# Fitting an antibody to a loop on a bacterial RAMA domain

A proline sits in a surface loop of our target, a bacterial RAMA domain-containing protein, with valine, tryptophan and phenylalanine side chains from an antibody Fv gathered around it.

Target sequence: MAKKSKKFDLTHLVHAGYVKEGQPLYFVSDPSKTCVVTKHPSGEYKVSTDGKQLVTVHAFAQTCLGTEPPDHASKWLRTAENKTLYELWHAEEEESLAA

Starting antibody: VH: QVQLVQSGAEVKKPGASVKVSCKAFGYTFTEYVIHWVRQAPGQGLEWVGWIFPKNGLTKYAQKFQGRVTMTRDTSISTAYMELSRLRSDDTAVYYCARLLPKTNYNALAVWGQGTMVTVSS VL: DIQMTQSPSSVSASVGDRVTIACRASQDVSKFLNWYQQRPGKAPQLLIYAASKLQSGVPSRFSGSGSGTDFTLTINSLQPEDFATYYCQQGLYEPWTFGGGTKLEIK

This is the structural model for those sequences.
Amino acid sequence: MAKKSKKFDLTHLVHAGYVKEGQPLYFVSDPSKTCVVTKHPSGEYKVSTDGKQLVTVHAFAQTCLGTEPPDHASKWLRTAENKTLYELWHAEEEESLAA
Amino acid sequence: QVQLVQSGAEVKKPGASVKVSCKAFGYTFTEYVIHWVRQAPGQGLEWVGWIFPKNGLTKYAQKFQGRVTMTRDTSISTAYMELSRLRSDDTAVYYCARLLPKTNYNALAVWGQGTMVTVSS
Amino acid sequence: DIQMTQSPSSVSASVGDRVTIACRASQDVSKFLNWYQQRPGKAPQLLIYAASKLQSGVPSRFSGSGSGTDFTLTINSLQPEDFATYYCQQGLYEPWTFGGGTKLEIK
């Protein structure tokens, strides 16, 4: 039974099929700042720019902005289809609640 | 030196399309986003969208969604903006611009000279 | 969309004067505020980024300040070449938006 979540979770988005391992994500205001959804040895998903170091969505957004993200960090990364991680997370929650 | 050079002025009738070019010099074209900004006579600046030349990814302001198409030809370091179904209120100077590198504030540091597009019957 | 309100819309001043131009954002944009100068018939040129940082080649008589919603551009000791229109722009949230401009006229 799904319930409304207050906390973004990239691993859940991958398991729910909204994003995929290996999928590129782009910083919303400068797509030249790119990362790739990457599976961590723990089984969780994070992002990487070099295929070696994995960081959280929050850490990547902070690097791109040069400061603590003023909103949810998931608002600062988008897919090639121009959907933010925040929008995907919110859409998943709405579908779960309606079911 | 970094420079953006745009195509010449255009006069169009309502309902037509226009395609403006922006050729980049002095940097690696595929590594930097190109923004398009327009300025109607006597008015301020309005963001139209951007294209990332490496992969062709685009984003358009909602006002232009469905009428604007941005493309590029990486072999000649040139970006294009095409606006269709032109109206008289599309009369403006259209600029291409590139971000100031190595900062996070989305400042447009390099500008093309502008392309005047006049839409009249 | 974030509205950027500039004041005044125009100002008349003499060479040597100190001029200030205000820019207000409808919501908090932190230091993501940039200033442009546009001379008649020319493309805009970046003057100041990050609210207060001078772009390369910009004379030190230009300065910027502010954070959040309230920002100012100051020109000390106005020169004839400073006759132009000045625009602020927020660069935090898409769509990026510009102020309506302030036209600086020399008396």

That proline is target P31, cupped by heavy-chain V33, W50 and F52. The light chain reaches target S29 in the same loop, along with L65, P70 and W76. Numbering runs sequentially along each chain, and antibody residues always carry their chain's name.

All structures here come from a model, and all effects on binding are predictions from those structures, not measurements. Each variant is built on the best design so far and compared with it.

## The loop around target P31

The first variant, heavy-chain F52->L, scores about level with the starting design, which stays in place. Leucine rests against target P31 and S32 as phenylalanine does, suggesting that this contact needs no aromatic ring.

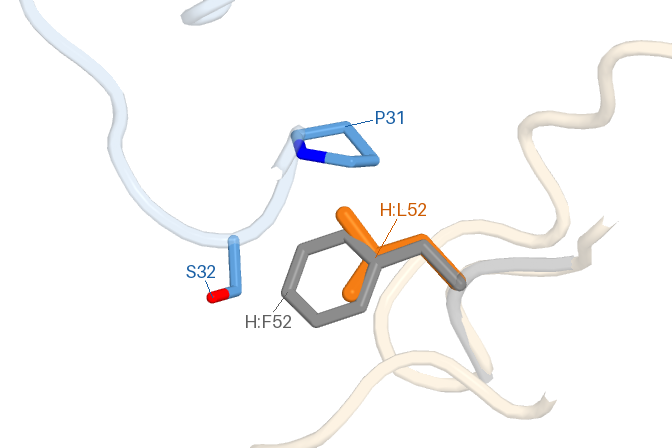
Heavy-chain F52->L beside target P31 and S32, with the old side chain gray, the new one orange and target residues blue. These views use one predicted model apiece and draw its polar contacts as dashes; some don't hold up in repeat predictions, and the text doesn't count them.

Light-chain D28->N with E94->P is predicted to improve binding, and both replacements carry forward. Light-chain position 28 has no lasting target contact either way, while the proline, like the glutamate, only grazes target V28 and S29. The contacts don't explain the gain, though shedding negative charge or stiffening CDR-L3 might.

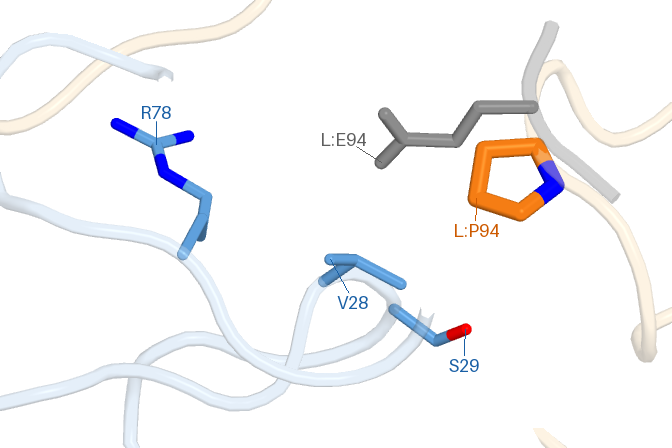
Light-chain E94->P with target V28, S29 and R78.

## Where CDR-H3 and CDR-L3 meet the target

Heavy-chain T103->W with N104->V scores far below the best design so far. The tryptophan leans on target K33, replacing a backbone hydrogen bond. Valine loses the asparagine's hydrogen bond to K33 and its contact with target C64 and G66, keeping L65. Lost polar contacts or added bulk could be responsible.

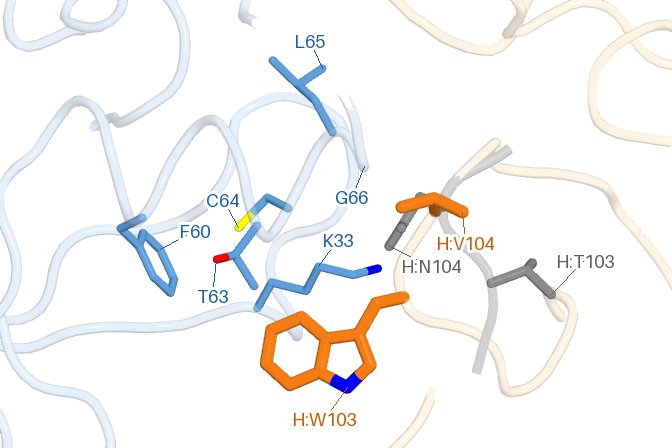
Heavy-chain T103->W and N104->V near target K33, C64, L65 and G66.

Light-chain W96->F outperforms the best design so far in silico and is kept. Either ring lies against target S29, but now light-chain Y93 and P94 settle onto target V28, and the heavy-chain T58 backbone hydrogen-bonds to target R78. The smaller ring may let the surrounding loops sit closer.

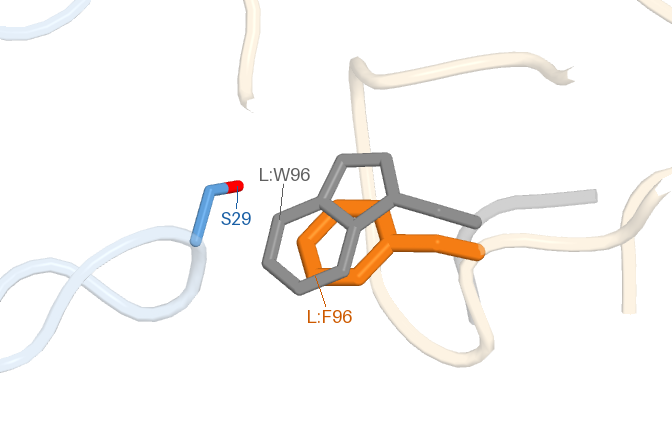
Light-chain W96->F next to target S29.

Pairing heavy-chain N104->P with light-chain P94->E is predicted to impair binding severely. The new proline keeps target L65 but gives up the hydrogen bond to K33. Glutamate only brushes target V28 and S29, and light-chain L92 loses its backbone hydrogen bond to S29, so both chains surrender contacts.

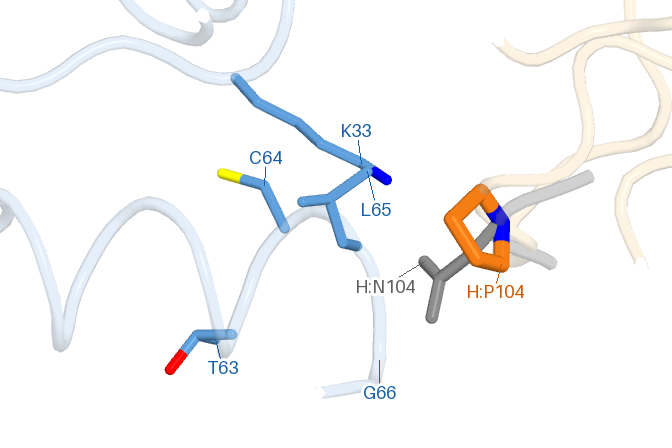
Heavy-chain N104->P near target K33, C64 and L65.

A variant with heavy-chain F52->I and light-chain L92->Y underperforms badly in silico. The original phenylalanine covers target P31 and S32, and the leucine meets target S29 and W76. The variant cannot be placed reliably, so there are no new contacts to explain the drop.

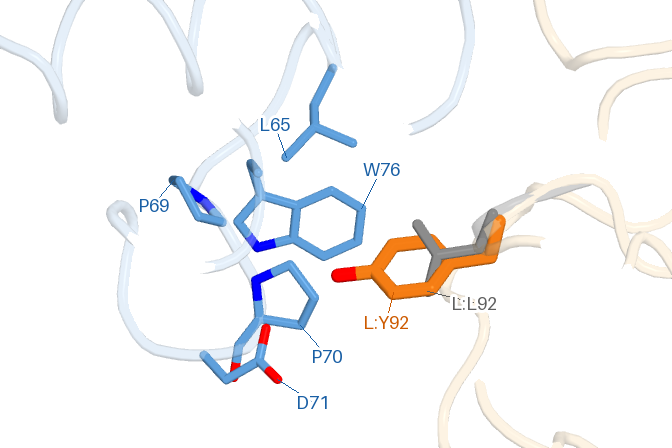
Light-chain L92->Y overlaid on the earlier design's pose, near target L65, P70 and W76.

With light-chain P95->D and F96->S, the antibody is predicted to bind much more weakly. Light-chain position 95 makes no consistent target contact before or after, while serine loses the ring's contact with target S29. Removing a proline and an aromatic side chain together may leave CDR-L3 poorly supported.

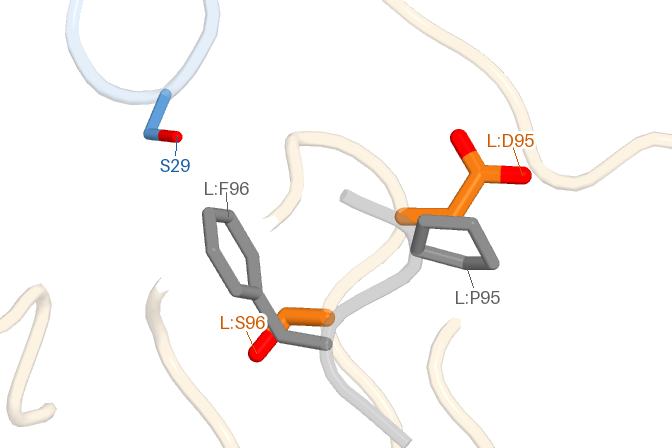
Light-chain P95->D and F96->S with target S29.

Heavy-chain T58->Y plus light-chain L92->V leaves predicted binding about the same and is not kept. The tyrosine retains the hydrogen bond to target R78, which uses the antibody's backbone. Valine keeps the backbone bond to target S29, swaps packing against W76 for a backbone bond, and reaches P70, apparently an even trade.

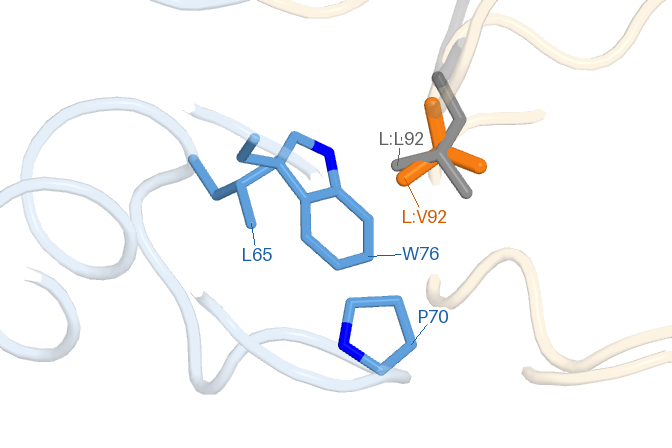
Light-chain L92->V among target L65, P70 and W76.

Heavy-chain N104->P alone scores on a par with the best design so far and is set aside. Contact with target L65 survives, and the lost hydrogen bond to K33 seems dispensable. This points to light-chain P94->E as the likely liability in the earlier pairing.

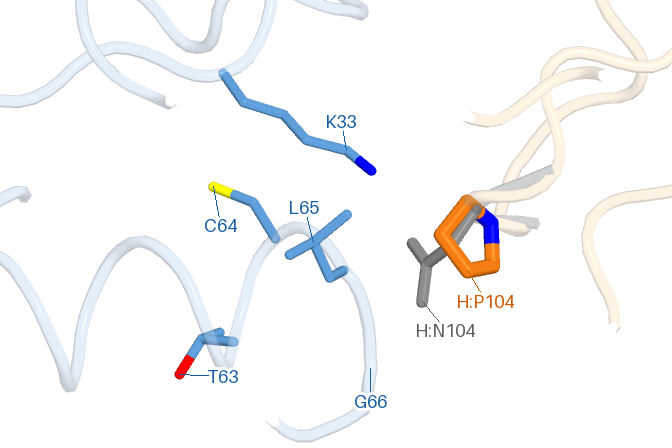
Heavy-chain N104->P facing target K33 and the T63 to G66 stretch.

Light-chain P94->V makes little difference in silico, so proline stays. Valine touches target V28 and S29 more lightly, and light-chain Y93 leaves V28. Since glutamate also touches lightly, its apparent cost may come from charge or polarity more than loose packing.

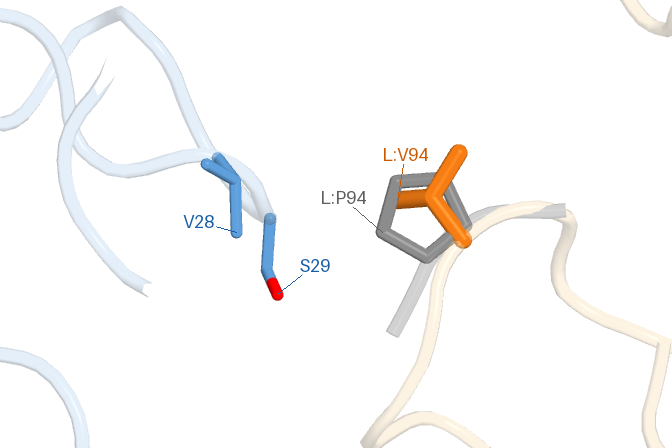
Light-chain P94->V beside target V28 and S29.

## The target stretch from Y26 to P31

Heavy-chain V33->Y with light-chain P94->S scores far below the best design so far. The original residues sit against target P31 and the V28–S29 pair, respectively, but the variant yields no dependable binding arrangement. Tyrosine might crowd P31, or serine might loosen CDR-L3.

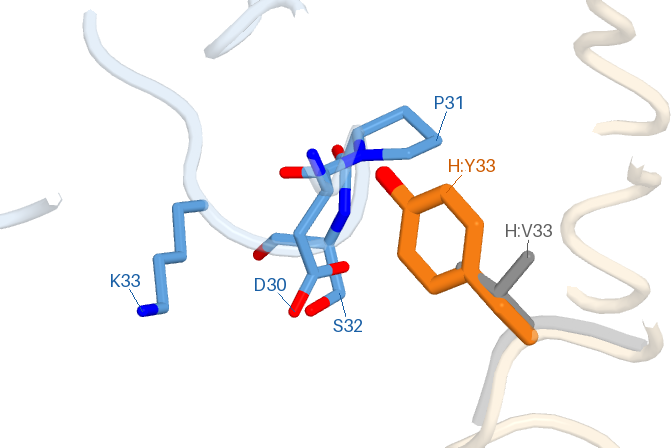
Heavy-chain V33->Y superimposed on the earlier design's pose, by target D30, P31 and S32.

Light-chain Y93->F and P94->S together are predicted to weaken binding sharply. The original tyrosine contacts target V28 and W76, and the proline contacts V28 and S29. The variant's placement is too uncertain to show what becomes of these contacts.

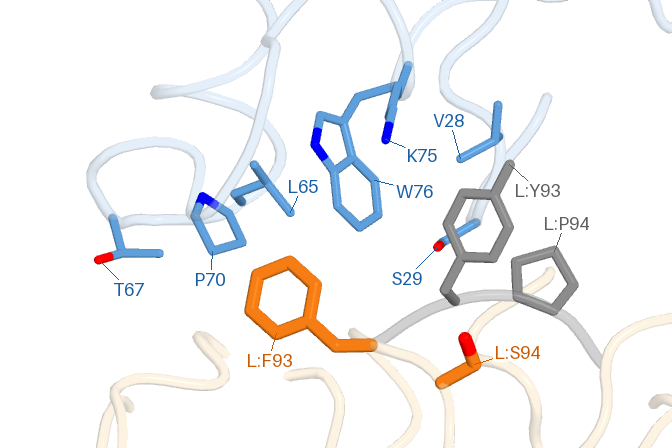
Light-chain Y93->F and P94->S with target V28, S29 and W76.

Combining heavy-chain N55->K with light-chain P94->S underperforms by a wide margin in silico. The asparagine only skims target Y26, and again no trustworthy complex emerges. Serine in place of the proline against target V28 and S29 is the common suspect in these three variants, though it is never tested alone.

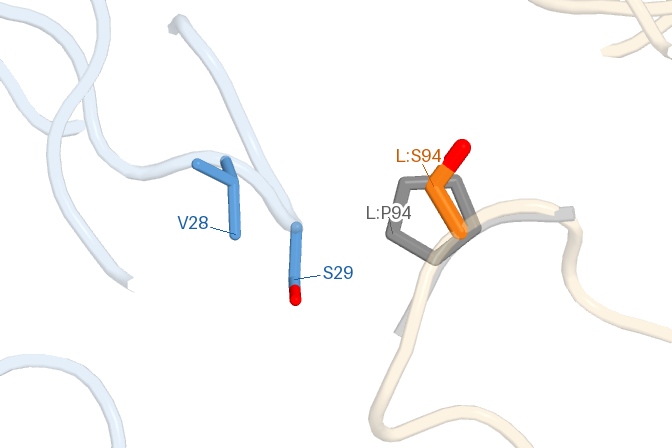
Light-chain P94->S laid over the earlier design's pose, beside target V28 and S29.

## CDR-H3 between target D30 and L65

Heavy-chain N104->W is predicted to bind more weakly. Asparagine's hydrogen bond to target K33 and packing against L65 give way to glancing contacts with K33 and T63 through G66. Proline loses the same bond without penalty, so a poor fit of the large ring is the likelier cause.

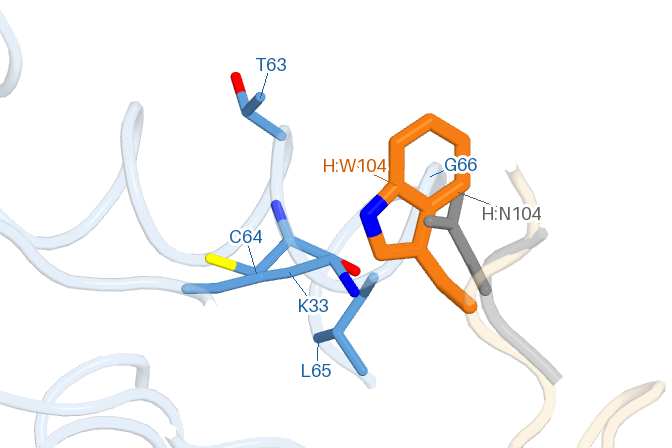
Heavy-chain N104->W near target K33 and T63 through G66.

Heavy-chain L99->K with N104->P scores above the best design so far, and both replacements are adopted. Where leucine hardly reaches target D30, lysine forms a salt bridge with its carboxylate. Proline keeps target L65 while dropping the K33 bond, and heavy-chain N106 gains a hydrogen bond to the target S29 backbone. Because the proline alone is neutral, lysine probably supplies the gain, though the two could cooperate.

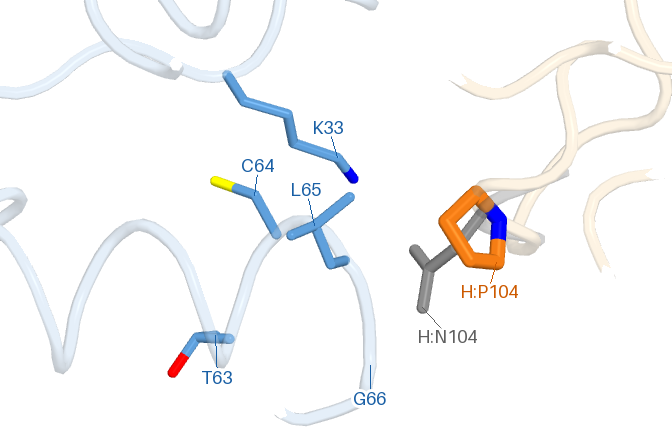
Heavy-chain N104->P alongside target K33, C64 and L65.

## The surface around target L65 and W76

Heavy-chain E31->G with light-chain L92->D is predicted to impair binding greatly. The glutamate has only marginal contact with target S32, whereas the leucine lies against target W76. A carboxylate may suit that aromatic surface poorly, but with no reliable model of the complex, the cause stays open.

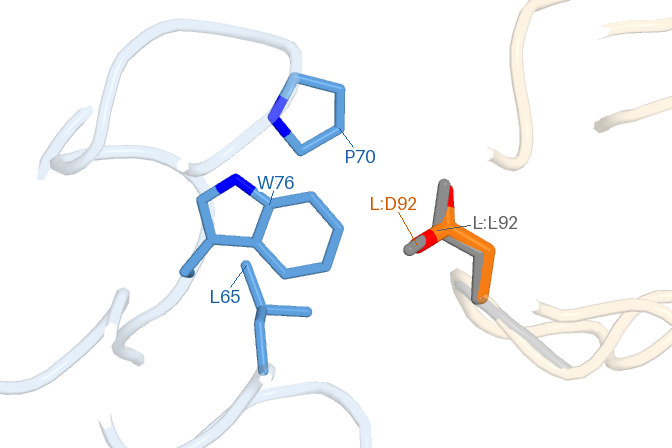
Light-chain L92->D placed on the earlier design's pose, near target L65, P70 and W76.

Heavy-chain P104->T with light-chain P94->E scores far below the best design so far. Threonine keeps target L65, adds a hydrogen bond to its backbone and reaches C64. Glutamate, however, again loosens contact with target V28 and S29, and the backbone bonds from light-chain L92 to S29 and heavy-chain T58 to target R78 vanish. The repeated pattern implicates the glutamate.

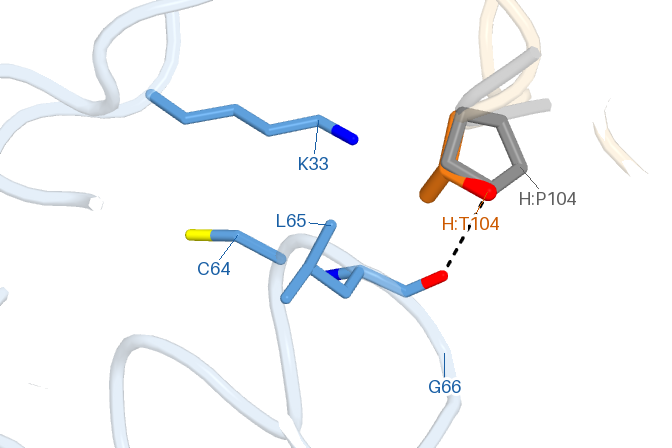
Heavy-chain P104->T with target K33, C64, L65 and G66.

Light-chain Y93->A roughly ties the best design so far in silico and is not retained. Alanine loses target V28 but still touches W76, while light-chain L92 picks up target P70. The tyrosine ring appears to be optional.

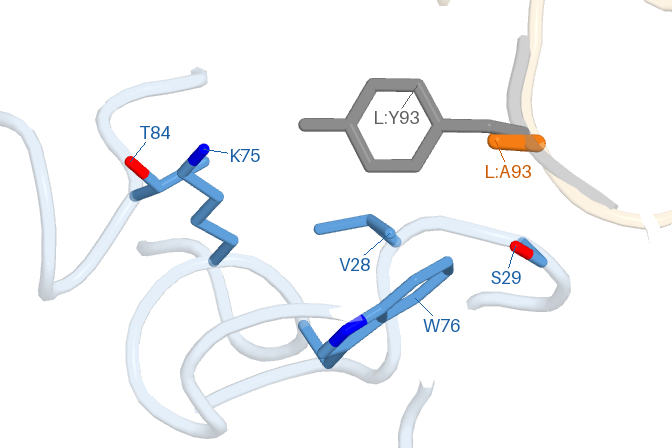
Light-chain Y93->A near target V28, S29 and W76.

## The whole interface

The best design overall carries heavy-chain L99->K and N104->P with light-chain D28->N, E94->P and W96->F. It is predicted to bind far more tightly than the starting antibody, and its interface is modelled with confidence.

Final antibody: VH: QVQLVQSGAEVKKPGASVKVSCKAFGYTFTEYVIHWVRQAPGQGLEWVGWIFPKNGLTKYAQKFQGRVTMTRDTSISTAYMELSRLRSDDTAVYYCARKLPKTPYNALAVWGQGTMVTVSS VL: DIQMTQSPSSVSASVGDRVTIACRASQNVSKFLNWYQQRPGKAPQLLIYAASKLQSGVPSRFSGSGSGTDFTLTINSLQPEDFATYYCQQGLYPPFTFGGGTKLEIK

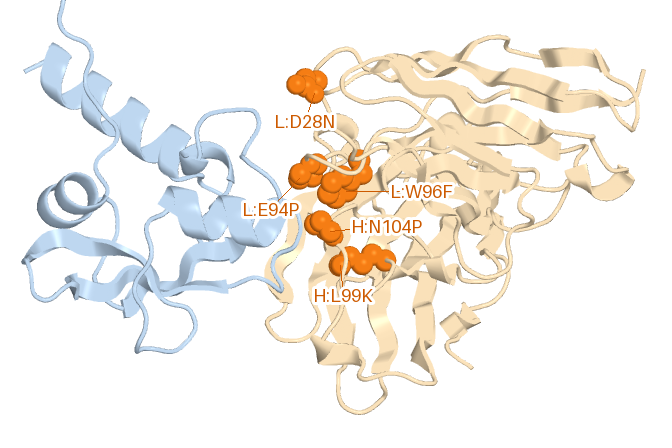
The final complex, with the target pale blue, the antibody pale orange and side chains that differ from the start as orange spheres.

The predictions favor a nonpolar cup around target P31, built from heavy-chain V33, W50 and either F52 or L52, with the positive charge of heavy-chain K99 facing target D30. Beside target V28 and S29, they favor proline or valine at light-chain position 94 and phenylalanine over tryptophan at light-chain position 96. Leucine at light-chain position 92 suits target W76, and a compact proline or asparagine at heavy-chain position 104 suits target L65.

They argue against tryptophan at heavy-chain position 104. Less certainly, since the evidence comes from paired replacements, they also disfavor glutamate or serine at light-chain position 94, aspartate or tyrosine at light-chain position 92, and giving up light-chain P95 and F96 together.